The starting design was a 69-residue minibinder that lay against a small β-sheet of its target, a bacterial CHC2-type zinc finger domain-containing protein.

Target sequence: MAGYSPALLDEIRTGIDLVDLIGRFVNLRKAGVNFKGLCPFHSEKTPSFMVNPKKGIFHCFGCGVGGDAFGFLMRQDRLTFPEAVRALAR

Starting binder sequence: GYEIIRDKDGSLRVIYKFEKGFEIEYDLKMSKEETEKAKKRLKEKTGYSSDYVDFIFDVAEEMLKEELQ

Predicted complex (target, then binder):
Amino acid sequence: MAGYSPALLDEIRTGIDLVDLIGRFVNLRKAGVNFKGLCPFHSEKTPSFMVNPKKGIFHCFGCGVGGDAFGFLMRQDRLTFPEAVRALAR
Amino acid sequence: GYEIIRDKDGSLRVIYKFEKGFEIEYDLKMSKEETEKAKKRLKEKTGYSSDYVDFIFDVAEEMLKEELQ
Repeated sequence: MAGYSPALLDEIRTGIDLVDLIGRFVNLRKAGVNFKGLCPFHSEKTPSFMVNPKKGIFHCFGCGVGGDAFGFLMRQDRLTFPEAVRALAR
Repeated sequence: GYEIIRDKDGSLRVIYKFEKGFEIEYDLKMSKEETEKAKKRLKEKTGYSSDYVDFIFDVAEEMLKEELQ
């Protein structure tokens, strides 16, 4: 499965509820239009990990990592990009 | 990282620090024009999308509103 079209990737992103996905790993609480929790990628006691479900993005204000659903799974489950695409396309 | 600073008059600012000494600053008193200018600088320095930049500033505003409660 070489190559992924931008349209395919956008379709997958649009179909993902990022709060639901990340919430499997992080205890998220609503903060306005965003959700917040403790970052799964670095150690912290004050929640600085923020998720915007409408935009489909996250960012940690403590360590600076951020991205979309693909980037999250690649970091969280240590997946390659093709593996993350397969996981989210189901 | 970030810092929330309480000034002597009780007003709050947040400073978000990026690599190589680049920082953004936000406070609740910033005008819409000042905020858009700061967003443009962040976008230029990082290459972030407009949505991502908006997200960062929305979070900065929420952080300060929570601190005031």

Every structure here was predicted, and every verdict on binding was computed from those models rather than measured.

The binder's second helix supplied most of the interface. Its F55 nestled among target N34, M50, V51, N52, K55, I57, F58 and H59, while its Y52 lay against target I57 and H59 and hydrogen-bonded to H59 and the F58 backbone. Binder I56, V59 and M63 gathered around target F61, and binder E66 formed a salt bridge with target K36. From the binder's strands, G1 made a backbone hydrogen bond with target G62, Y2 touched target F61, and Y16 reached target H59 and F61.

Each step made substitutions in the template, meaning the best binder so far.

## Step 1: Y16->H

Binder Y16, on the second strand, hydrogen-bonded to target H59 and leaned on both H59 and F61. With Y16->H, the predicted affinity for the target rose, and this became the template. Histidine kept the hydrogen bond and the F61 contact, while binder F18 now reached target H59 and binder E19 reached target G64 and V65. The smaller ring may have let the neighboring loop settle closer.

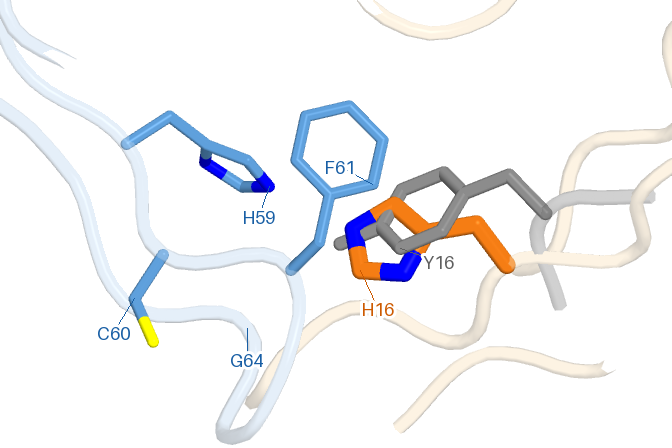
Y16->H beside target H59, C60, F61 and G64, with the old side chain in gray, the new one in orange and target residues in blue. In every panel, a dashed line is a polar contact in that particular model; the text follows the consensus of the predictions, so the two can differ.

## Step 2: Y26->F

Binder Y26, on the third strand, had no lasting contact with the target. The predicted effect of Y26->F on binding was essentially null, and the template stayed. Phenylalanine made no contact either, suggesting that the hydroxyl mattered little.

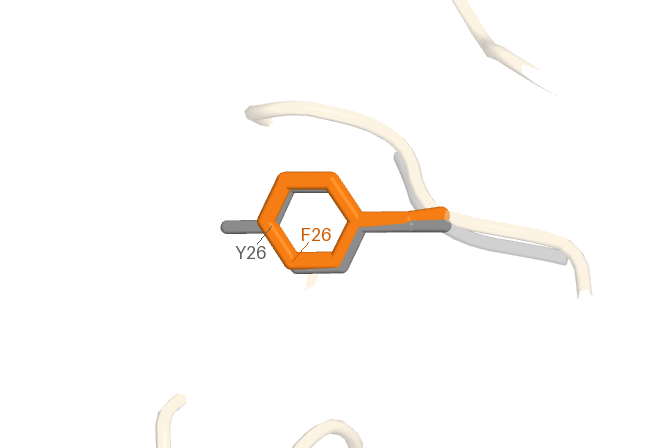
Y26->F, with no target residue near enough to draw.

## Step 3: F18->Q + E19->V + E62->V + M63->E

Binder F18 rested on target H59, and binder M63 on target F61. In the loop, E19 shared a backbone hydrogen bond with target G64, touched V65 and formed a salt bridge with R75; binder E62 had no regular partner. The combination was a large loss for predicted binding. No reliable bound arrangement emerged. Trading two hydrophobic contacts for polar groups while removing a salt bridge could explain this, but no single substitution could be blamed.

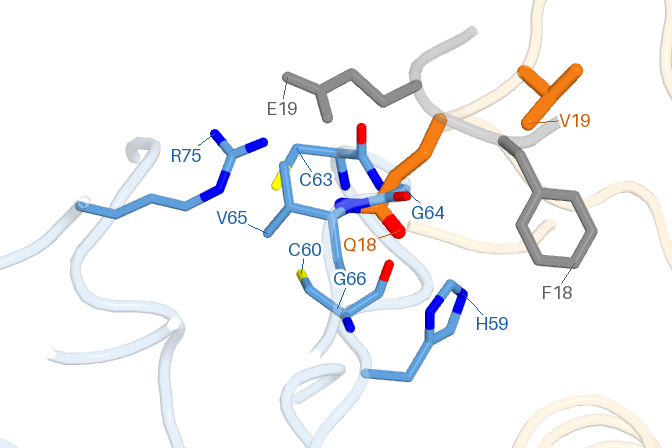
E19->V and F18->Q, overlaid on the earlier pose, with target H59, C63, G64, V65 and R75.

## Step 4: G1->Y + F18->T + E19->Y + F55->S

Binder G1 bonded to the target G62 backbone, F18 and E19 held target H59, G64, V65 and R75, and binder F55 covered the sheet. In a word, the prediction was worse, and by a wide margin. The binder could not be placed with confidence. Serine in place of the central aromatic ring was a plausible cause, though three other changes came with it.

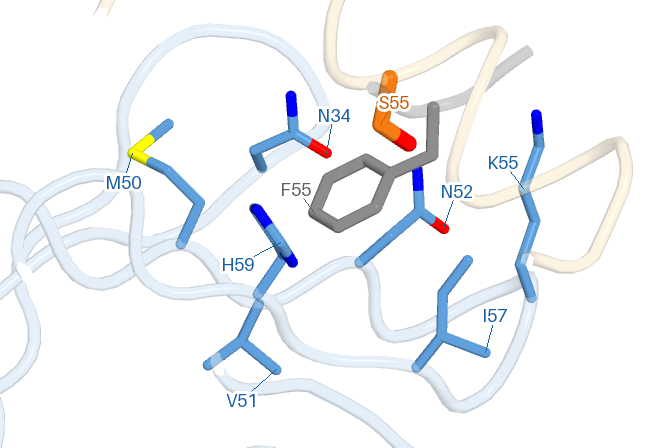
F55->S, overlaid on the earlier pose, with target N34, M50, N52, I57 and H59.

## Step 5: F18->L + D51->E + F55->V + E66->P

Besides the two interface phenylalanines, this step changed binder D51, which touched and hydrogen-bonded to target K55, and binder E66, the partner of target K36. With these substitutions, modelled affinity fell. V55 reached only target K55 and I57, binder L18 and E51 merely grazed the surface, and P66 lost the salt bridge. Binder D58 gained one with target K55, but thinner packing and a proline in the helix probably outweighed it.

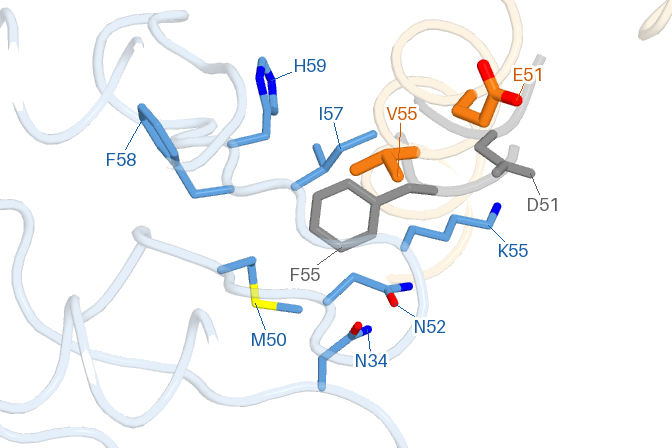
F55->V and D51->E near target M50, N52, K55, I57 and H59.

## Step 6: E19->L + E62->G + M63->F

Binder E19 engaged target G64, V65 and R75, binder M63 touched target F61, and binder E62 was free. The computed effect on binding was about null, so nothing was carried forward. L19 kept only a contact with target G64, F63 stayed on target F61, and binder D51 exchanged its backbone hydrogen bond to target K55 for a salt bridge. Gains and losses may have cancelled.

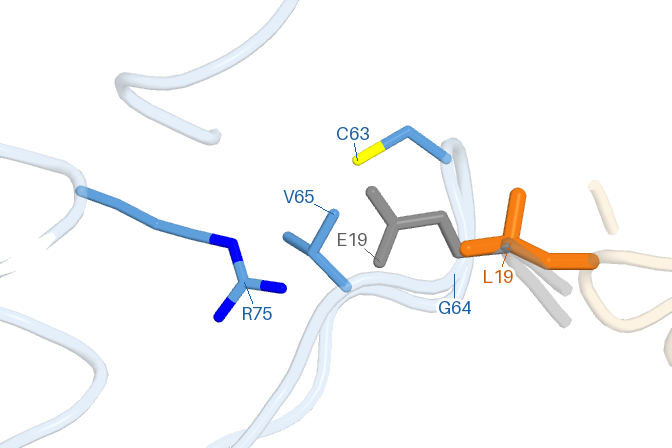
E19->L near target C63, G64, V65 and R75.

## Step 7: Y52->T

Binder Y52 lay across target I57, H59 and G66, with a hydrogen bond to H59. Y52->T was a large loss for predicted binding. Threonine only brushed target I57, and binder F18 and E19 lost their contacts with target H59, G64 and V65. The long aromatic side chain apparently both gripped the sheet and helped seat the neighboring loop.

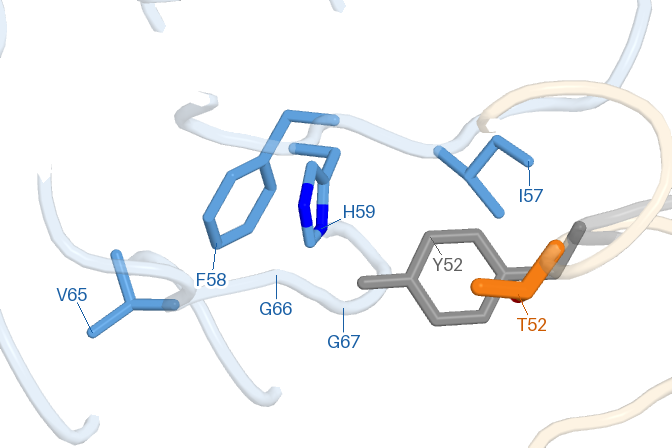
Y52->T near target I57, F58, H59 and G66.

## Step 8: F22->Y

Binder F22, on the third strand, made no consistent contact with the target. Summed up in a word, the prediction for F22->Y was better, and the variant became the template. Tyrosine also stayed out of the interface, so the contacts did not explain the gain.

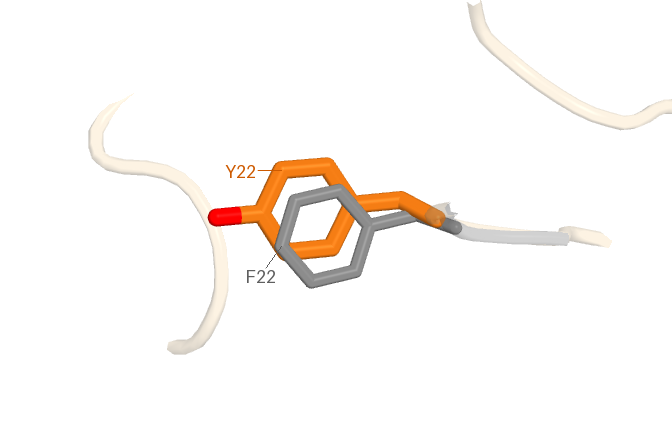
F22->Y, with no target residue close enough to show.

## Step 9: E19->L

Binder E19, still engaging target G64, V65 and R75, was now changed alone. With E19->L, predicted affinity fell. Leucine lay against target G64 and V65, but the backbone hydrogen bond and the salt bridge to R75 were gone. Those polar links were probably worth more here than the added hydrophobic surface.

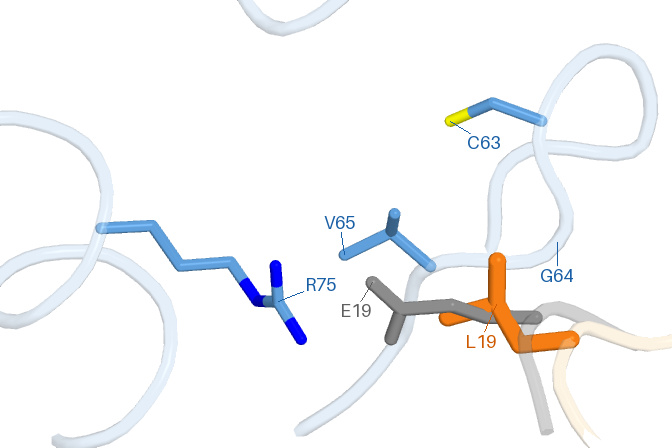
E19->L beside target C63, G64, V65 and R75.

## Step 10: M63->F

Binder M63, late in the second helix, rested against target F61. The modelled effect of M63->F on binding was unfavorable. Phenylalanine touched target M50 as well as F61, so lost contact was not the explanation. Flexible methionine may simply have fitted this spot better than a rigid ring.

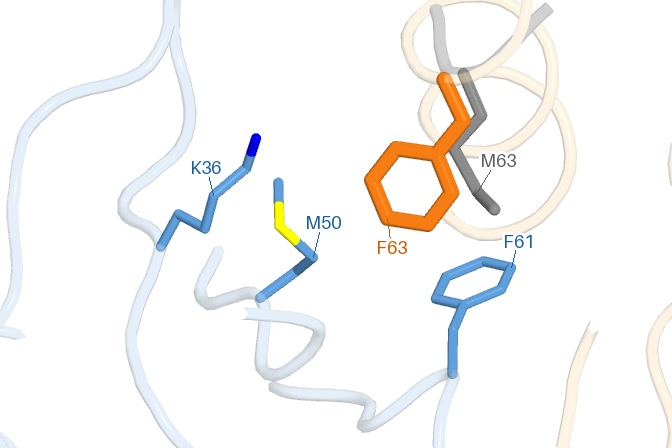
M63->F near target K36, M50 and F61.

## Step 11: F55->N

Binder F55 spanned target M50, V51, N52, I57, F58 and H59. F55->N was a heavy loss for computed binding. Asparagine hydrogen-bonded to target N52 but touched only N52 and I57. A new hydrogen bond seemed a poor exchange for a broad nonpolar ring buried against the sheet.

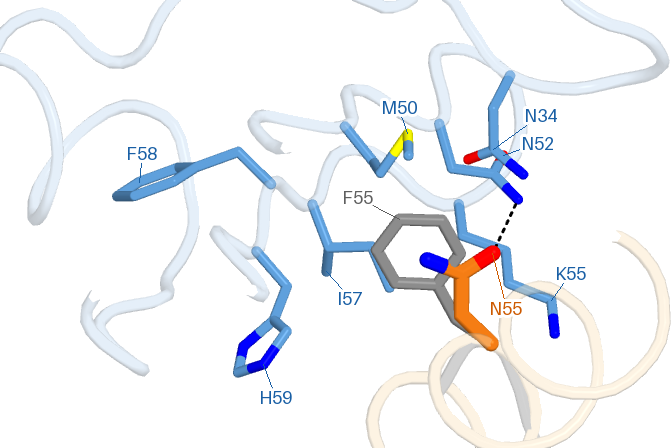
F55->N among target M50, N52, I57, F58 and H59.

## Step 12: F18->Y + Y52->W + F55->L + E62->R

Binder F18, Y52 and F55 all converged on target H59, whereas binder E62 had no stable partner. The short verdict on predicted binding was much worse. The models yielded no dependable placement. Although the three aromatic positions kept large, mostly nonpolar side chains, their shapes changed, which may have spoiled the fit; the charge reversal could also have contributed.

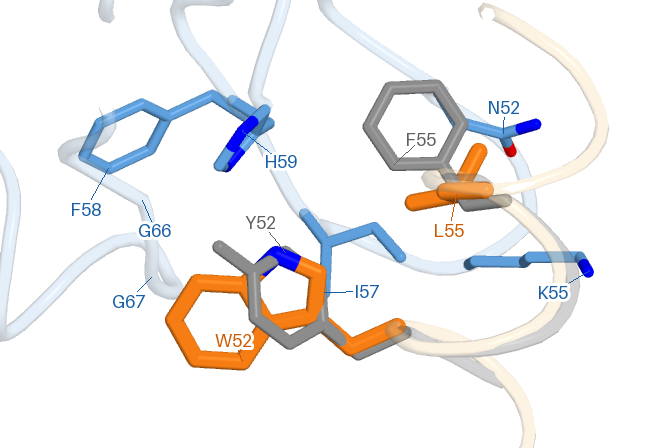
F55->L and Y52->W, overlaid on the earlier pose, with target N52, I57, F58, H59 and G66.

## Step 13: E19->N + D54->V + F55->Y

Binder E19 held target G64, V65 and R75, binder D54 skimmed target K55, and binder F55 sat on the sheet. With this trio, predicted affinity fell sharply. Y55 hydrogen-bonded to target N34 but left M50 and V51. Binder N19 shifted to target C63, and binder V54 made no lasting contact. The added hydroxyl may have displaced the ring, though its effect could not be separated from the others.

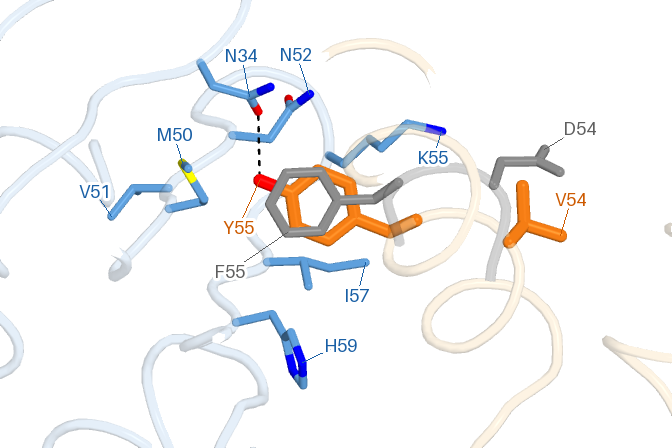
F55->Y and D54->V near target N34, M50, V51, N52 and K55.

## Step 14: Y52->Q

Binder Y52 still covered target I57, H59 and G66. The predicted effect of Y52->Q on binding was unfavorable. Glutamine touched target I57 and hydrogen-bonded to the F58 backbone, but let go of H59. Its reach may explain why it cost less than threonine had, while still not replacing the ring.

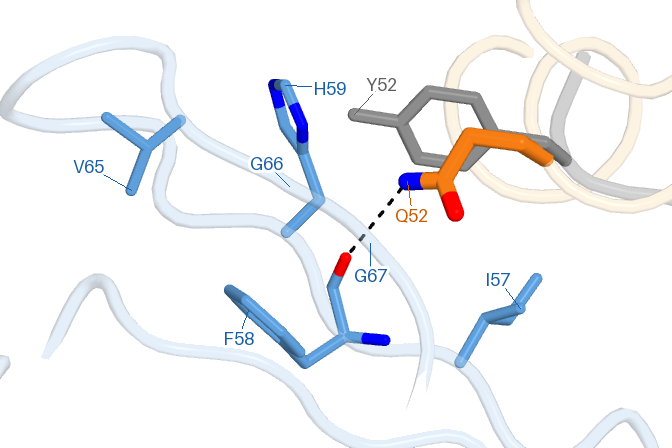
Y52->Q near target I57, F58, H59 and G66.

## Step 15: E19->L + Y26->F + A60->M + L68->A

Binder E19 had its links to target G64, V65 and R75, binder A60 scarcely reached target F61, and binder Y26 and L68 lay outside the interface. The set was a gain for predicted binding, and all four substitutions entered the template. M60 now pressed on target F61, and L19 on target C63. Since E19->L alone had hurt and Y26->F alone had been neutral, methionine's longer reach was a likely contributor, but neither A60->M nor L68->A was tested separately.

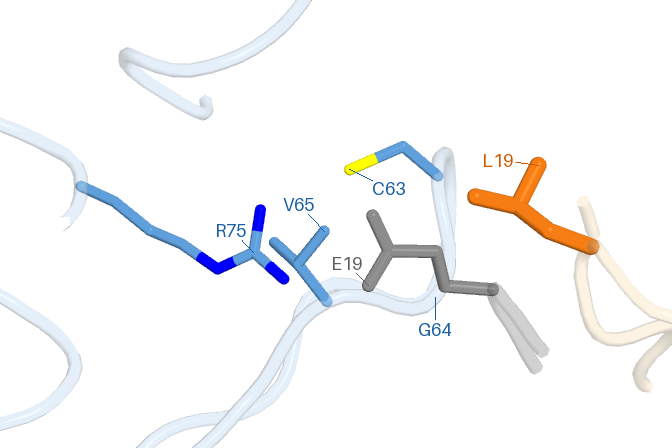
E19->L with target C63, G64, V65 and R75.

## Step 16: F18->Y

Binder F18 leaned on target H59. In a word, the prediction for F18->Y was neutral, and the template was unchanged. Tyrosine met target C63 instead, while binder M60 slipped off target F61. The position seemed to tolerate a hydroxyl without profiting from it.

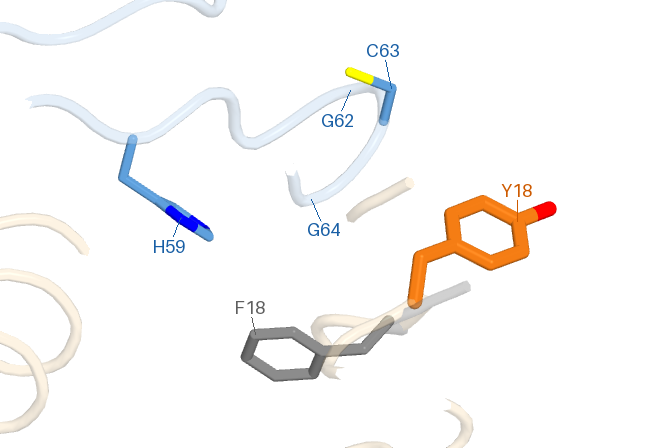
F18->Y near target H59, G62, C63 and G64.

## Step 17: K20->N + K45->E + V59->A

Binder V59 touched target M50 and F61; the binder's K20, in a loop, and K45, on the first helix, had no regular target contacts. With these substitutions, modelled affinity rose, giving a new template. A59 kept both contacts, and N20 and E45 made none. Binder Y2 gained a contact with target S48 and a backbone hydrogen bond with F61, and binder Y52 bonded to the target F58 backbone. Alanine perhaps allowed a closer approach, although the altered charge might also have helped.

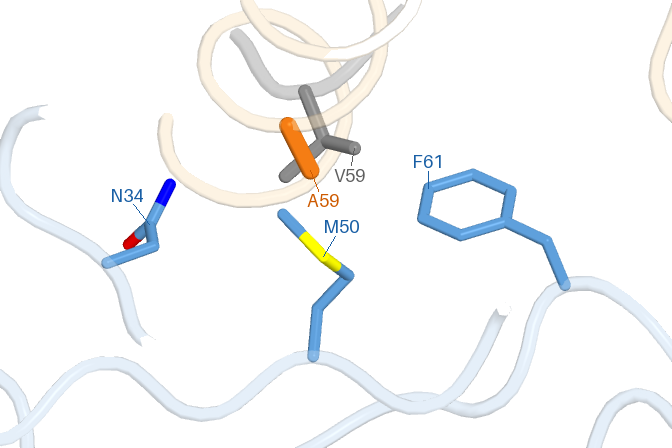
V59->A near target N34, M50 and F61.

## Step 18: K40->R

Binder K40, on the first helix, did not engage the target. The computed effect of K40->R on binding was about null, and lysine was retained. Arginine kept the charge and likewise made no contact. New contacts elsewhere, including binder E62 with target V33 and N34, brought no clear benefit.

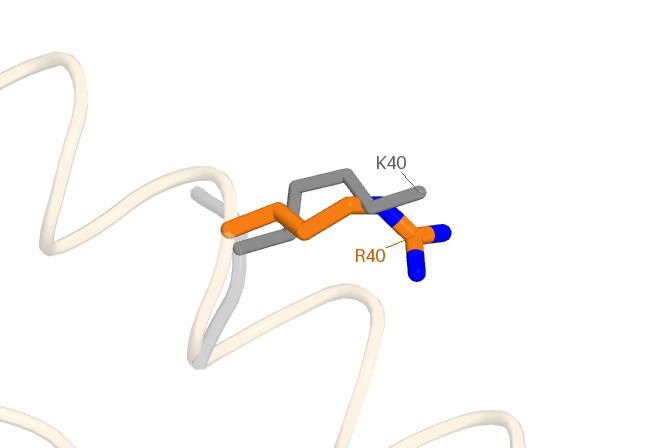
K40->R, with no target residue within drawing range.

## Step 19: M63->F

Binder M63 still touched target F61, now with binder A59 and M60 nearby. M63->F was a loss for predicted binding. The ring reached target K36, S48, M50 and F61, but, as in step 10, touching more residues did not help. Its bulk may have kept the helix from seating well.

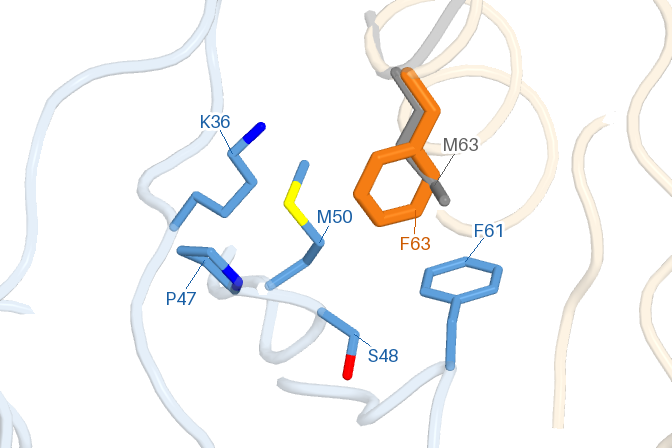
M63->F among target K36, P47, S48, M50 and F61.

## The resulting design

The best design was the template from step 17, predicted to bind far better than the start. It carried Y16->H + E19->L + K20->N + F22->Y + Y26->F + K45->E + V59->A + A60->M + L68->A.

Final binder sequence: GYEIIRDKDGSLRVIHKFLNGYEIEFDLKMSKEETEKAKKRLKEETGYSSDYVDFIFDAMEEMLKEEAQ

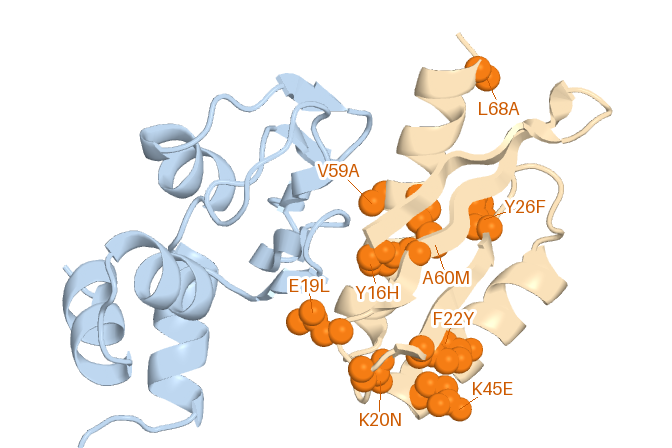
The whole final complex, with the target in pale blue, the binder in pale orange and side chains that differ from the start as orange spheres.

Above all, the predictions favored two aromatic anchors on the binder's second helix: phenylalanine at 55, covering the target sheet around M50 and I57, and tyrosine at 52, combining packing with hydrogen bonds to target H59 and the F58 backbone. Every variant that altered either fared worse.

Around target F61, they favored nonpolar side chains of suitable size: binder I56, a small A59, and flexible M60 and M63, although A59 and M60 each arrived with other changes. On the second strand, histidine was preferred to tyrosine at 16, and either phenylalanine or tyrosine served at 18. At the edges, binder G1 and Y2 bonded to the target backbone, and acidic D51 and E66 paired with target K55 and K36.

The predictions argued against small or polar replacements for the anchors, against phenylalanine at binder position 63, and against giving up binder E19 without compensating changes. A snug fit appeared to matter more than an extra contact or hydrogen bond.